Scientist: The binder covers a patch of helix and neighbouring loops on an HMA domain-containing protein from Pseudobdellovibrionaceae.

The target is: MKSVLIALTIFSSAAFAETTTFTVEGMHCSGCKHMISEKVCKNEKLTADIESCNVSITNMKKQTGKVVLVSKKDKKIDLAEAKKSISAAGEEYKVTKEETK

The starting 83-residue minibinder is: SPRQVNRIFRRFARIQDRAGVESQQEQMQLQDILWPVMKRWERELSQRQAERRMDRLLRRLEREAARGEGARRRIERILRRAA

Predicted structure:
């Protein structure tokens, strides 16, 4: 039985970068934001794979914020290390959601 | 240290509450000004000197918050001059 070759029109110029968003509880102030940013965005185990790193507070009263990591093209961010770094910024910080696109 | 940062920023947040700063955006803007002041003093001073200067600043801001009228603007002015 002969295999039929299907012409795959692949956009070989497409470079894939992943965006991971962590929802973090316990982020109650700008100090929290900055400490998490220092631990995650400056972590030497992560920086080689990160194109951008953003930490923001969504709601101060609910103490909810986000960590958004965009990988370099064709790189994968060590998400376990990233979550470890968030926890290392303070015992009150809890990752409650993780979405990668 | 994370405990020290949390103490400083919680103390400042109470000052902002007493001064009537209700907007999250305004609270964060002022807290974002406090951060580089703290980091500069940590870099330029001994740990004890930095702690004393931060305590002196926060005590001054607490006195302004207690006065009420015009406290928000005076707190902002003091903080921006420290930056």
């Amino acid at each position: 039985m002969k295999s039929v070759l299907i012409a795959l029109t692949i956009f070989s110029s497409a470079a894939f970068a992943e965006t991971t968003t962590f929802t973090v509880e316990g982020m109650h102030c700008s100090g929290c934001k900055h400490m998490i940013s220092e631990k995650v965005c400056k972590n030497e185990k992560l920086t080689a794979d990160i194109e951008s790193c953003n930490v923001s507070i969504t709601n101060m009263k609910k103490q909810t914020g986000k960590v958004v990591l965009v990988s370099k093209k064709d790189k994968k961010i060590d998400l376990a290390e990233a979550k470890k770094s968030i926890s290392a910024a303070g015992e009150e910080y809890k990752v409650t959601k993780e979405e990668t696109k | 240290s994370p405990r020290q940062v949390n103490r400083i920023f919680r103390r400042f947040a109470r000052i902002q509450d007493r001064a009537g700063v209700e907007s999250q955006q305004e609270q964060m803007q002022l807290q974002d000004i406090l951060w580089p002041v703290m980091k500069r003093w940590e870099r330029e001073l001994s740990q004890r000197q930095a702690e004393r200067r931060m305590d002196r600043l926060l005590r001054r801001l607490e006195r302004e918050a207690a006065r009420g009228e015009g406290a928000r603007r005076r707190i902002e002015r003091i903080l921006r001059r420290a930056a």

Colleague: All structures and outcomes here are computed predictions, untested by experiment. The binder's first two helices lie across target S30 and G31, reaching M35 and E38 on one side and M60 on the other. Each variant builds on the best design so far, the incumbent.

Scientist: Binder R10, in helix 1, hydrogen-bonds to target H28. In helix 2, Q31 bonds to the target's S30 backbone, and W35 covers target G31, H34, M35 and E38. What affinity change is expected from R10Q, Q31L and W35A?

Colleague: A large decrease, with no reliable binding arrangement. Losing the broad ring and polar contacts could explain it, but their effects cannot be separated.

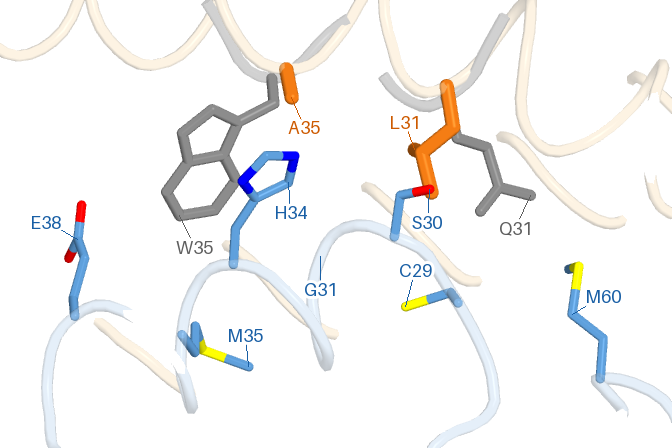
W35A and Q31L overlaid on the earlier pose, with old side chains gray, new ones orange and target residues, including S30 and H34, blue. Throughout, dashed lines are the polar contacts of just the one model drawn; the text goes by what most predictions agree on, which may be fewer bonds.

Scientist: In helix 1, F9 rests on target C29, S30 and G31, while A13 and D17 make no lasting contact. Gain, loss or no change from F9Y, A13M and D17E?

Colleague: A predicted gain, giving a new incumbent. Y9 lies against target C29 and G31, M13 grazes target H28, C29 and M60, and E17 stays free. R10 loses its hydrogen bond. These contacts don't clearly explain the improvement.

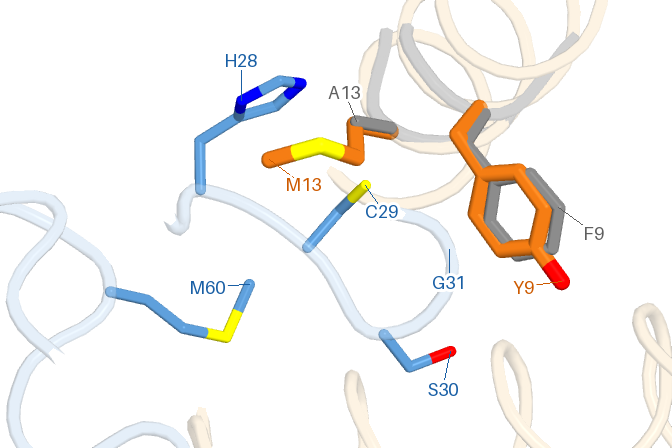
F9Y and A13M near target H28, C29 and G31.

Scientist: D32, in helix 2, hydrogen-bonds to target S30 and H34 and forms a salt bridge with target K33. Would D32Y be expected to raise or lower binding?

Colleague: Lower it sharply, most likely. The binder finds no dependable placement, perhaps because a bulky neutral ring cannot replace a compact carboxylate.

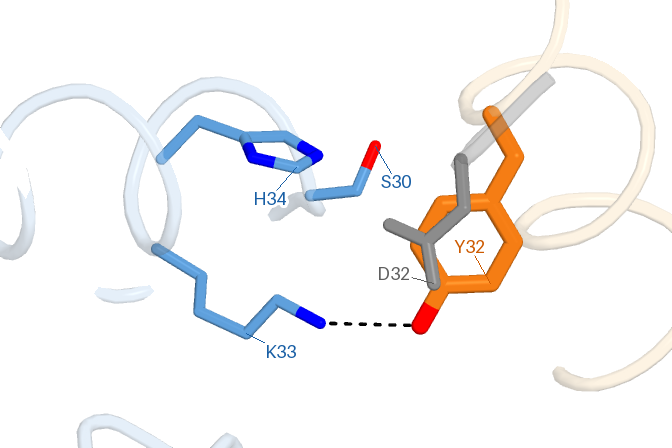
D32Y beside target S30, K33 and H34.

Scientist: And with those same bonds at stake, is binding up, down or flat after D32A?

Colleague: Far down in the prediction, again without reliable placement. Alanine is small, which suggests that the missing polar bonds matter, beyond any crowding.

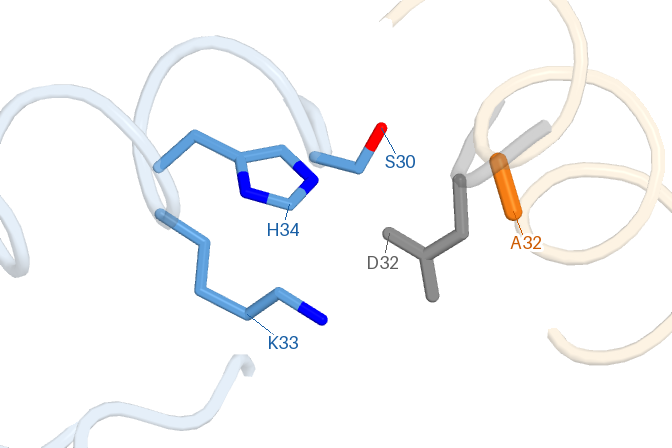
D32A beside target S30, K33 and H34.

Scientist: N6, in helix 1, hydrogen-bonds to target E92. How should affinity change with N6Y?

Colleague: A decrease is expected. Tyrosine lies against target H28 and E92 without that bond, and binder Q24 loses its bond to the target's M60 backbone. The ring may shift the binder.

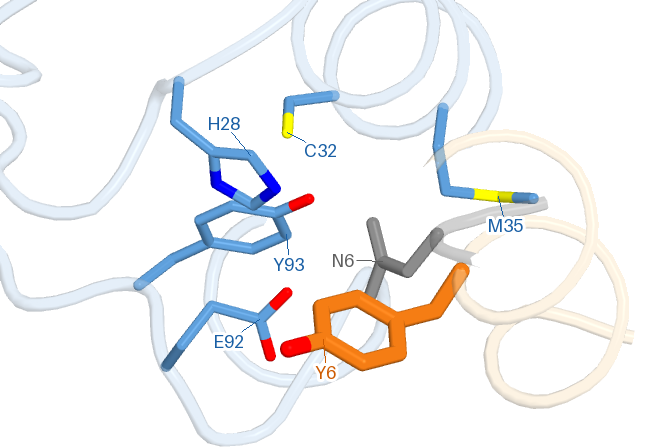
N6Y near target H28 and E92.

Scientist: V5, in helix 1, touches target G31 and M35. W35 covers both plus target H34, and D32 holds its polar network. Gain or loss from V5Q, D32L and W35N?

Colleague: A large predicted loss, leaving no trustworthy arrangement. Removing D32 could suffice, though the other replacements also remove nonpolar surface.

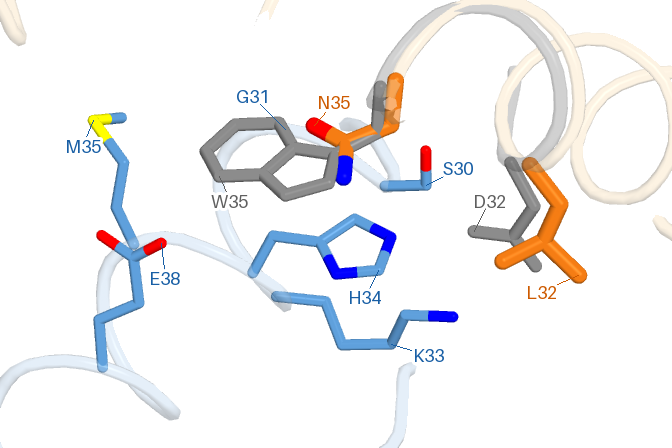
W35N and D32L overlaid on the earlier pose, near target K33, H34 and M35.

Scientist: Q27, in helix 2, only brushes target M60. Would Q27S raise or lower predicted binding?

Colleague: Lower it. Serine makes no lasting contact, so the longer side chain's reach may be useful.

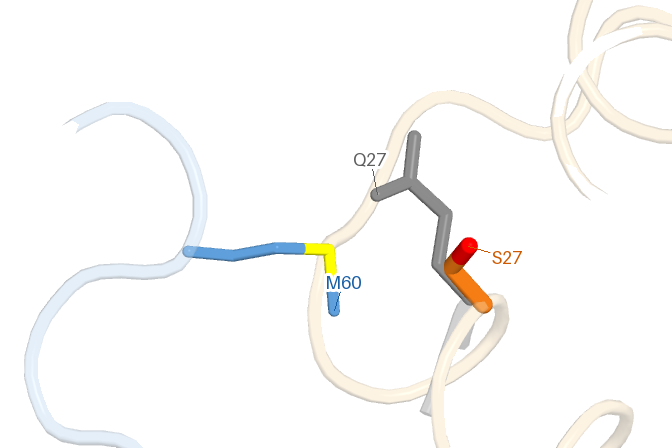
Q27S near target M60.

Scientist: W35 rests on target G31, H34 and M35. Up, down or flat after W35Y?

Colleague: Computed binding is down. Tyrosine keeps target G31 and H34 and hydrogen-bonds to target E38, but leaves M35. Tryptophan's broader face seems worth more than the new bond.

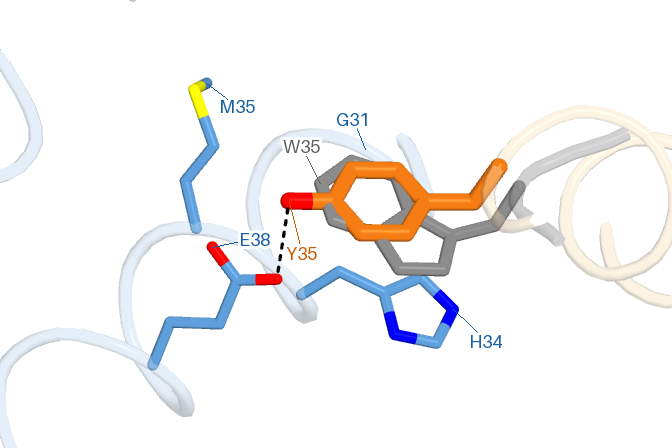
W35Y against target G31, H34, M35 and E38.

Scientist: M28, in helix 2, contacts target K33, I57 and M60. What is the expected affinity change for M28L?

Colleague: An increase, and this becomes the incumbent. Leucine sits against target S30, I57 and M60, while binder Q24 gains a hydrogen bond to the target's T58 backbone. The branched hydrophobic side chain may seat the helix better.

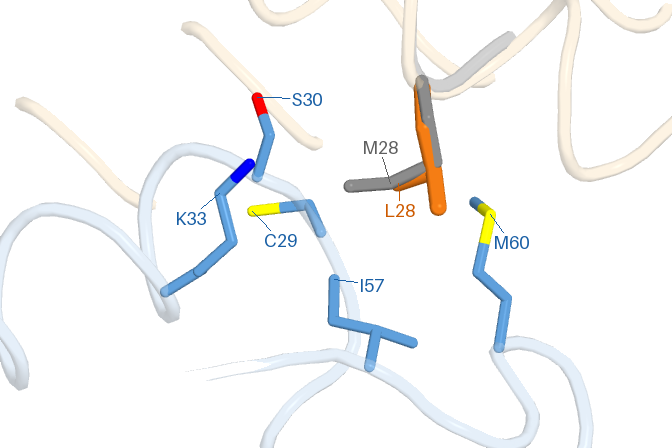
M28L among target S30, I57 and M60.

Scientist: Binder R10 and M13 both lean on target H28. Gain, loss or no change from R10F with M13Y?

Colleague: A modelled loss. F10 has no stable partner, and Y13 meets target M60 instead. Leaving target H28 may be the cost, but neither replacement is isolated.

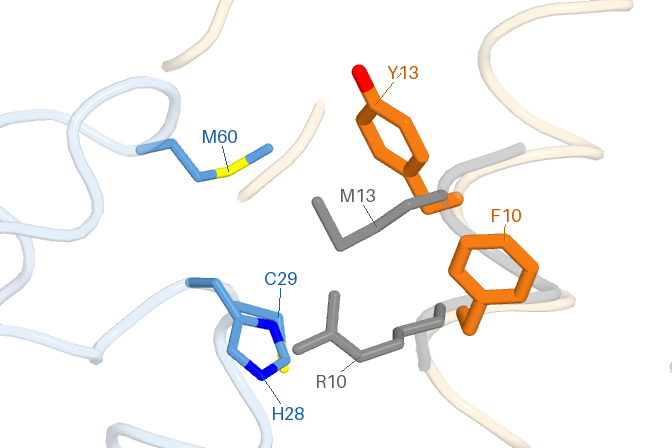
M13Y and R10F near target H28 and M60.

Scientist: Binder N6 bonds to target E92, and K39, in helix 2, grazes target E38. Would N6L with K39R be expected to raise or lower binding?

Colleague: Raise it, and both join the incumbent. L6 meets target M35, and R39 forms a salt bridge with target E38. Together these apparently outweigh losing the E92 bond, V5's contact with target G31 and R10's with target H28.

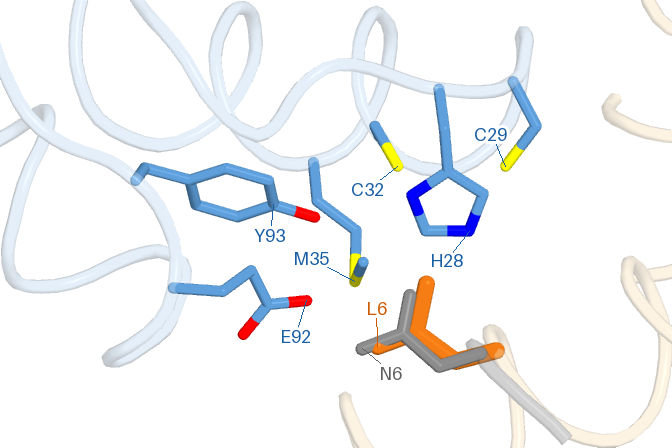
N6L near target M35 and E92.

Scientist: Binder L28 nestles against target S30, I57 and M60. Up, down or flat after L28Q?

Colleague: Predicted binding is down. Glutamine keeps target I57 and M60 but loses S30, and binder Q24's bond to target T58 goes. An amide probably suits this nonpolar patch less well.

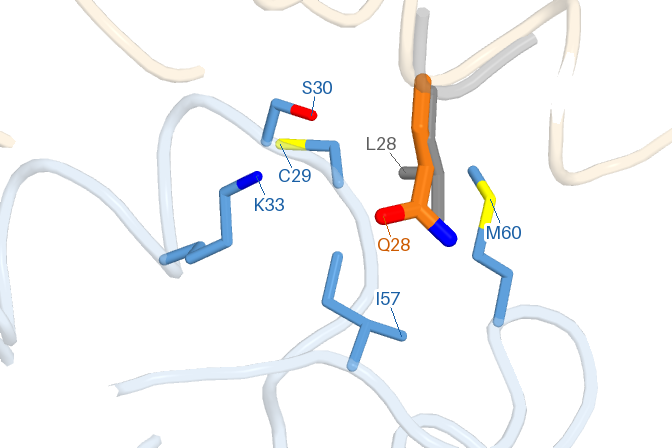
L28Q among target S30, I57 and M60.

Scientist: Binder D32 still bonds to target S30, K33 and H34. What affinity change is expected for D32H?

Colleague: A large decrease. Histidine merely skims target S30 and H34, and binder Y9, Q24 and L28 lose contacts, although Q31 gains a backbone bond. Without the carboxylate, the wider interface seems to loosen.

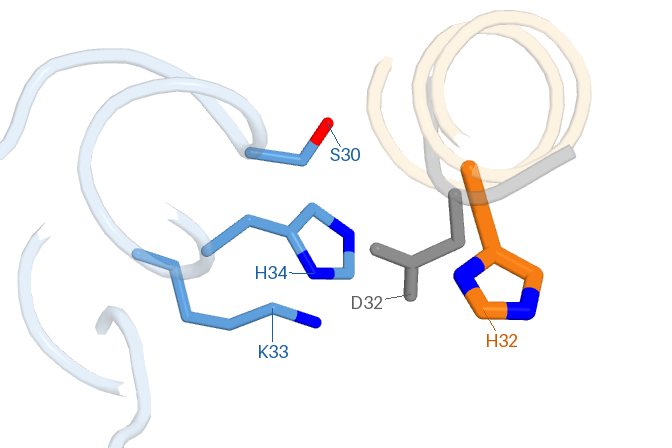
D32H beside target S30, K33 and H34.

Scientist: Gain or loss from D32Y, disturbing the same network on the present incumbent?

Colleague: A large computed loss. Tyrosine now contacts target S30 and hydrogen-bonds to target K33, but binder Y9 and Q31 no longer rest on S30. A neutral hydrogen bond appears a poor substitute for the charged network.

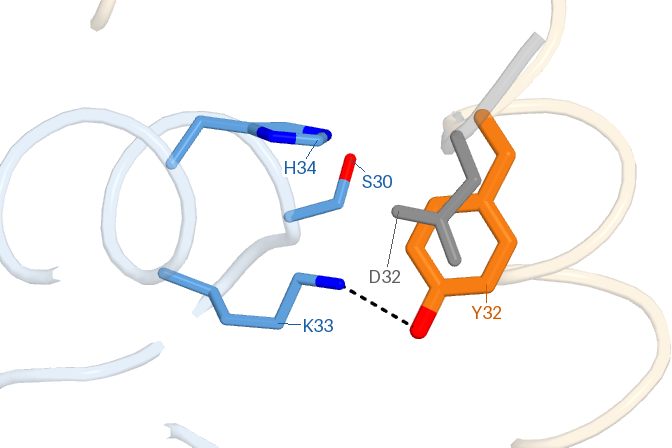
D32Y with target S30, K33 and H34.

Scientist: Binder M13 touches target H28, and Q27 now rests on target M60. Would M13N with Q27F raise or lower expected binding?

Colleague: Lower it greatly. N13 loses contact, F27 stays on target M60, and V5 regains target G31. Shortening residue 13 may contribute, but the contacts don't explain so large a drop.

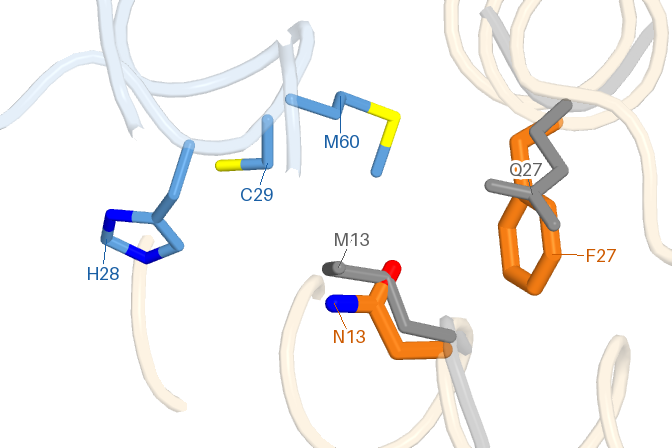
M13N and Q27F near target H28 and M60.

Scientist: Binder Y9 covers target C29, S30 and G31, Q31 bonds to the S30 backbone, and D32 holds its network. Up, down or flat after Y9F, Q31K and D32Q?

Colleague: Far down in the prediction, with no credible placement. Losing D32's charge is a likely cause, so this says little about the other replacements.

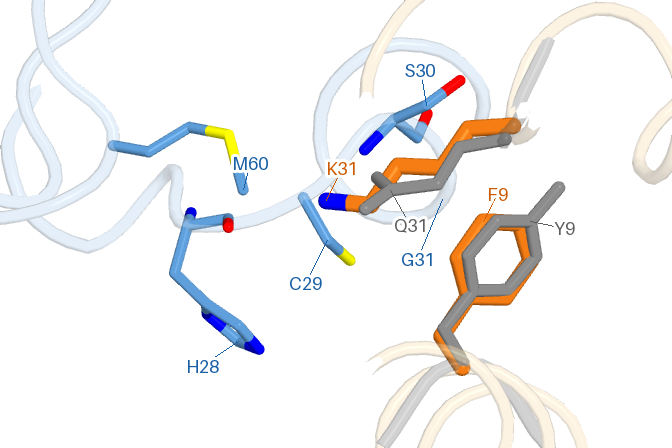
Q31K and Y9F overlaid on the earlier pose, near target C29, S30 and G31.

Scientist: Q24, in helix 2, bonds to the backbone of target T58 and M60, and L28 contacts target S30, I57 and M60. What affinity change is expected from Q24V with L28T?

Colleague: A large decrease. Valine touches target M60, but its side chain cannot hydrogen-bond, and threonine only grazes target S30 and M60. Binder Y9, Q27 and Q31 lose contacts, while P2 gains target A89. This end of helix 2 probably loses its anchoring.

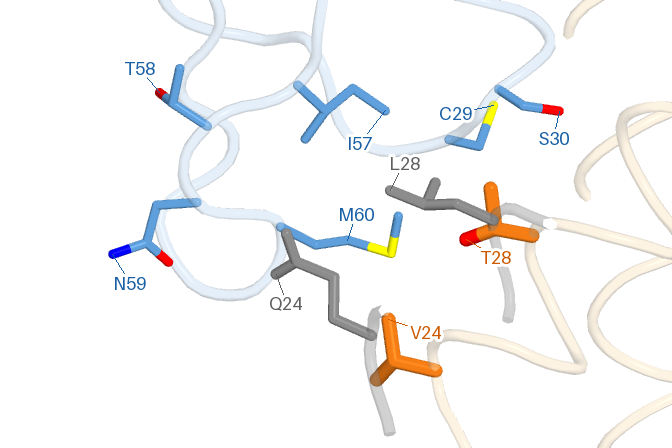
Q24V and L28T near target I57, T58 and M60.

Scientist: Which design comes out best?

Colleague: The incumbent carrying N6L, F9Y, A13M, D17E, M28L and K39R, predicted to bind far better than the start.

Its sequence is: SPRQVLRIYRRFMRIQERAGVESQQEQLQLQDILWPVMRRWERELSQRQAERRMDRLLRRLEREAARGEGARRRIERILRRAA

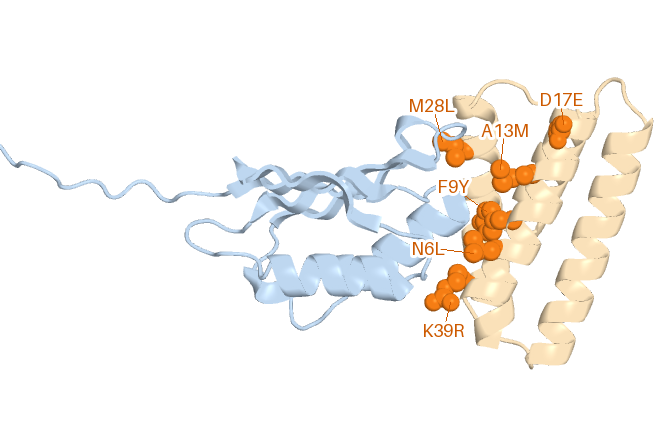
The final complex, with the target pale blue, the binder pale orange and changed side chains as orange spheres.

Scientist: So what does this target want from a binder?

Colleague: The predictions most clearly favor aspartate at binder position 32, facing target S30, K33 and H34. Around it they favor tryptophan at 35 over target G31, H34 and M35, leucine at 28 against target I57 and M60, and glutamine over serine at 27. Glutamines at 24 and 31 bond to the target's backbone, though neither is varied alone.

With support only from combined replacements, they also favor tyrosine at 9 over target C29 to G31, methionine at 13 by target H28, leucine at 6 on target M35, and arginine at 39 opposite target E38. They argue against removing D32, shrinking W35, making position 28 polar or putting tyrosine at 6.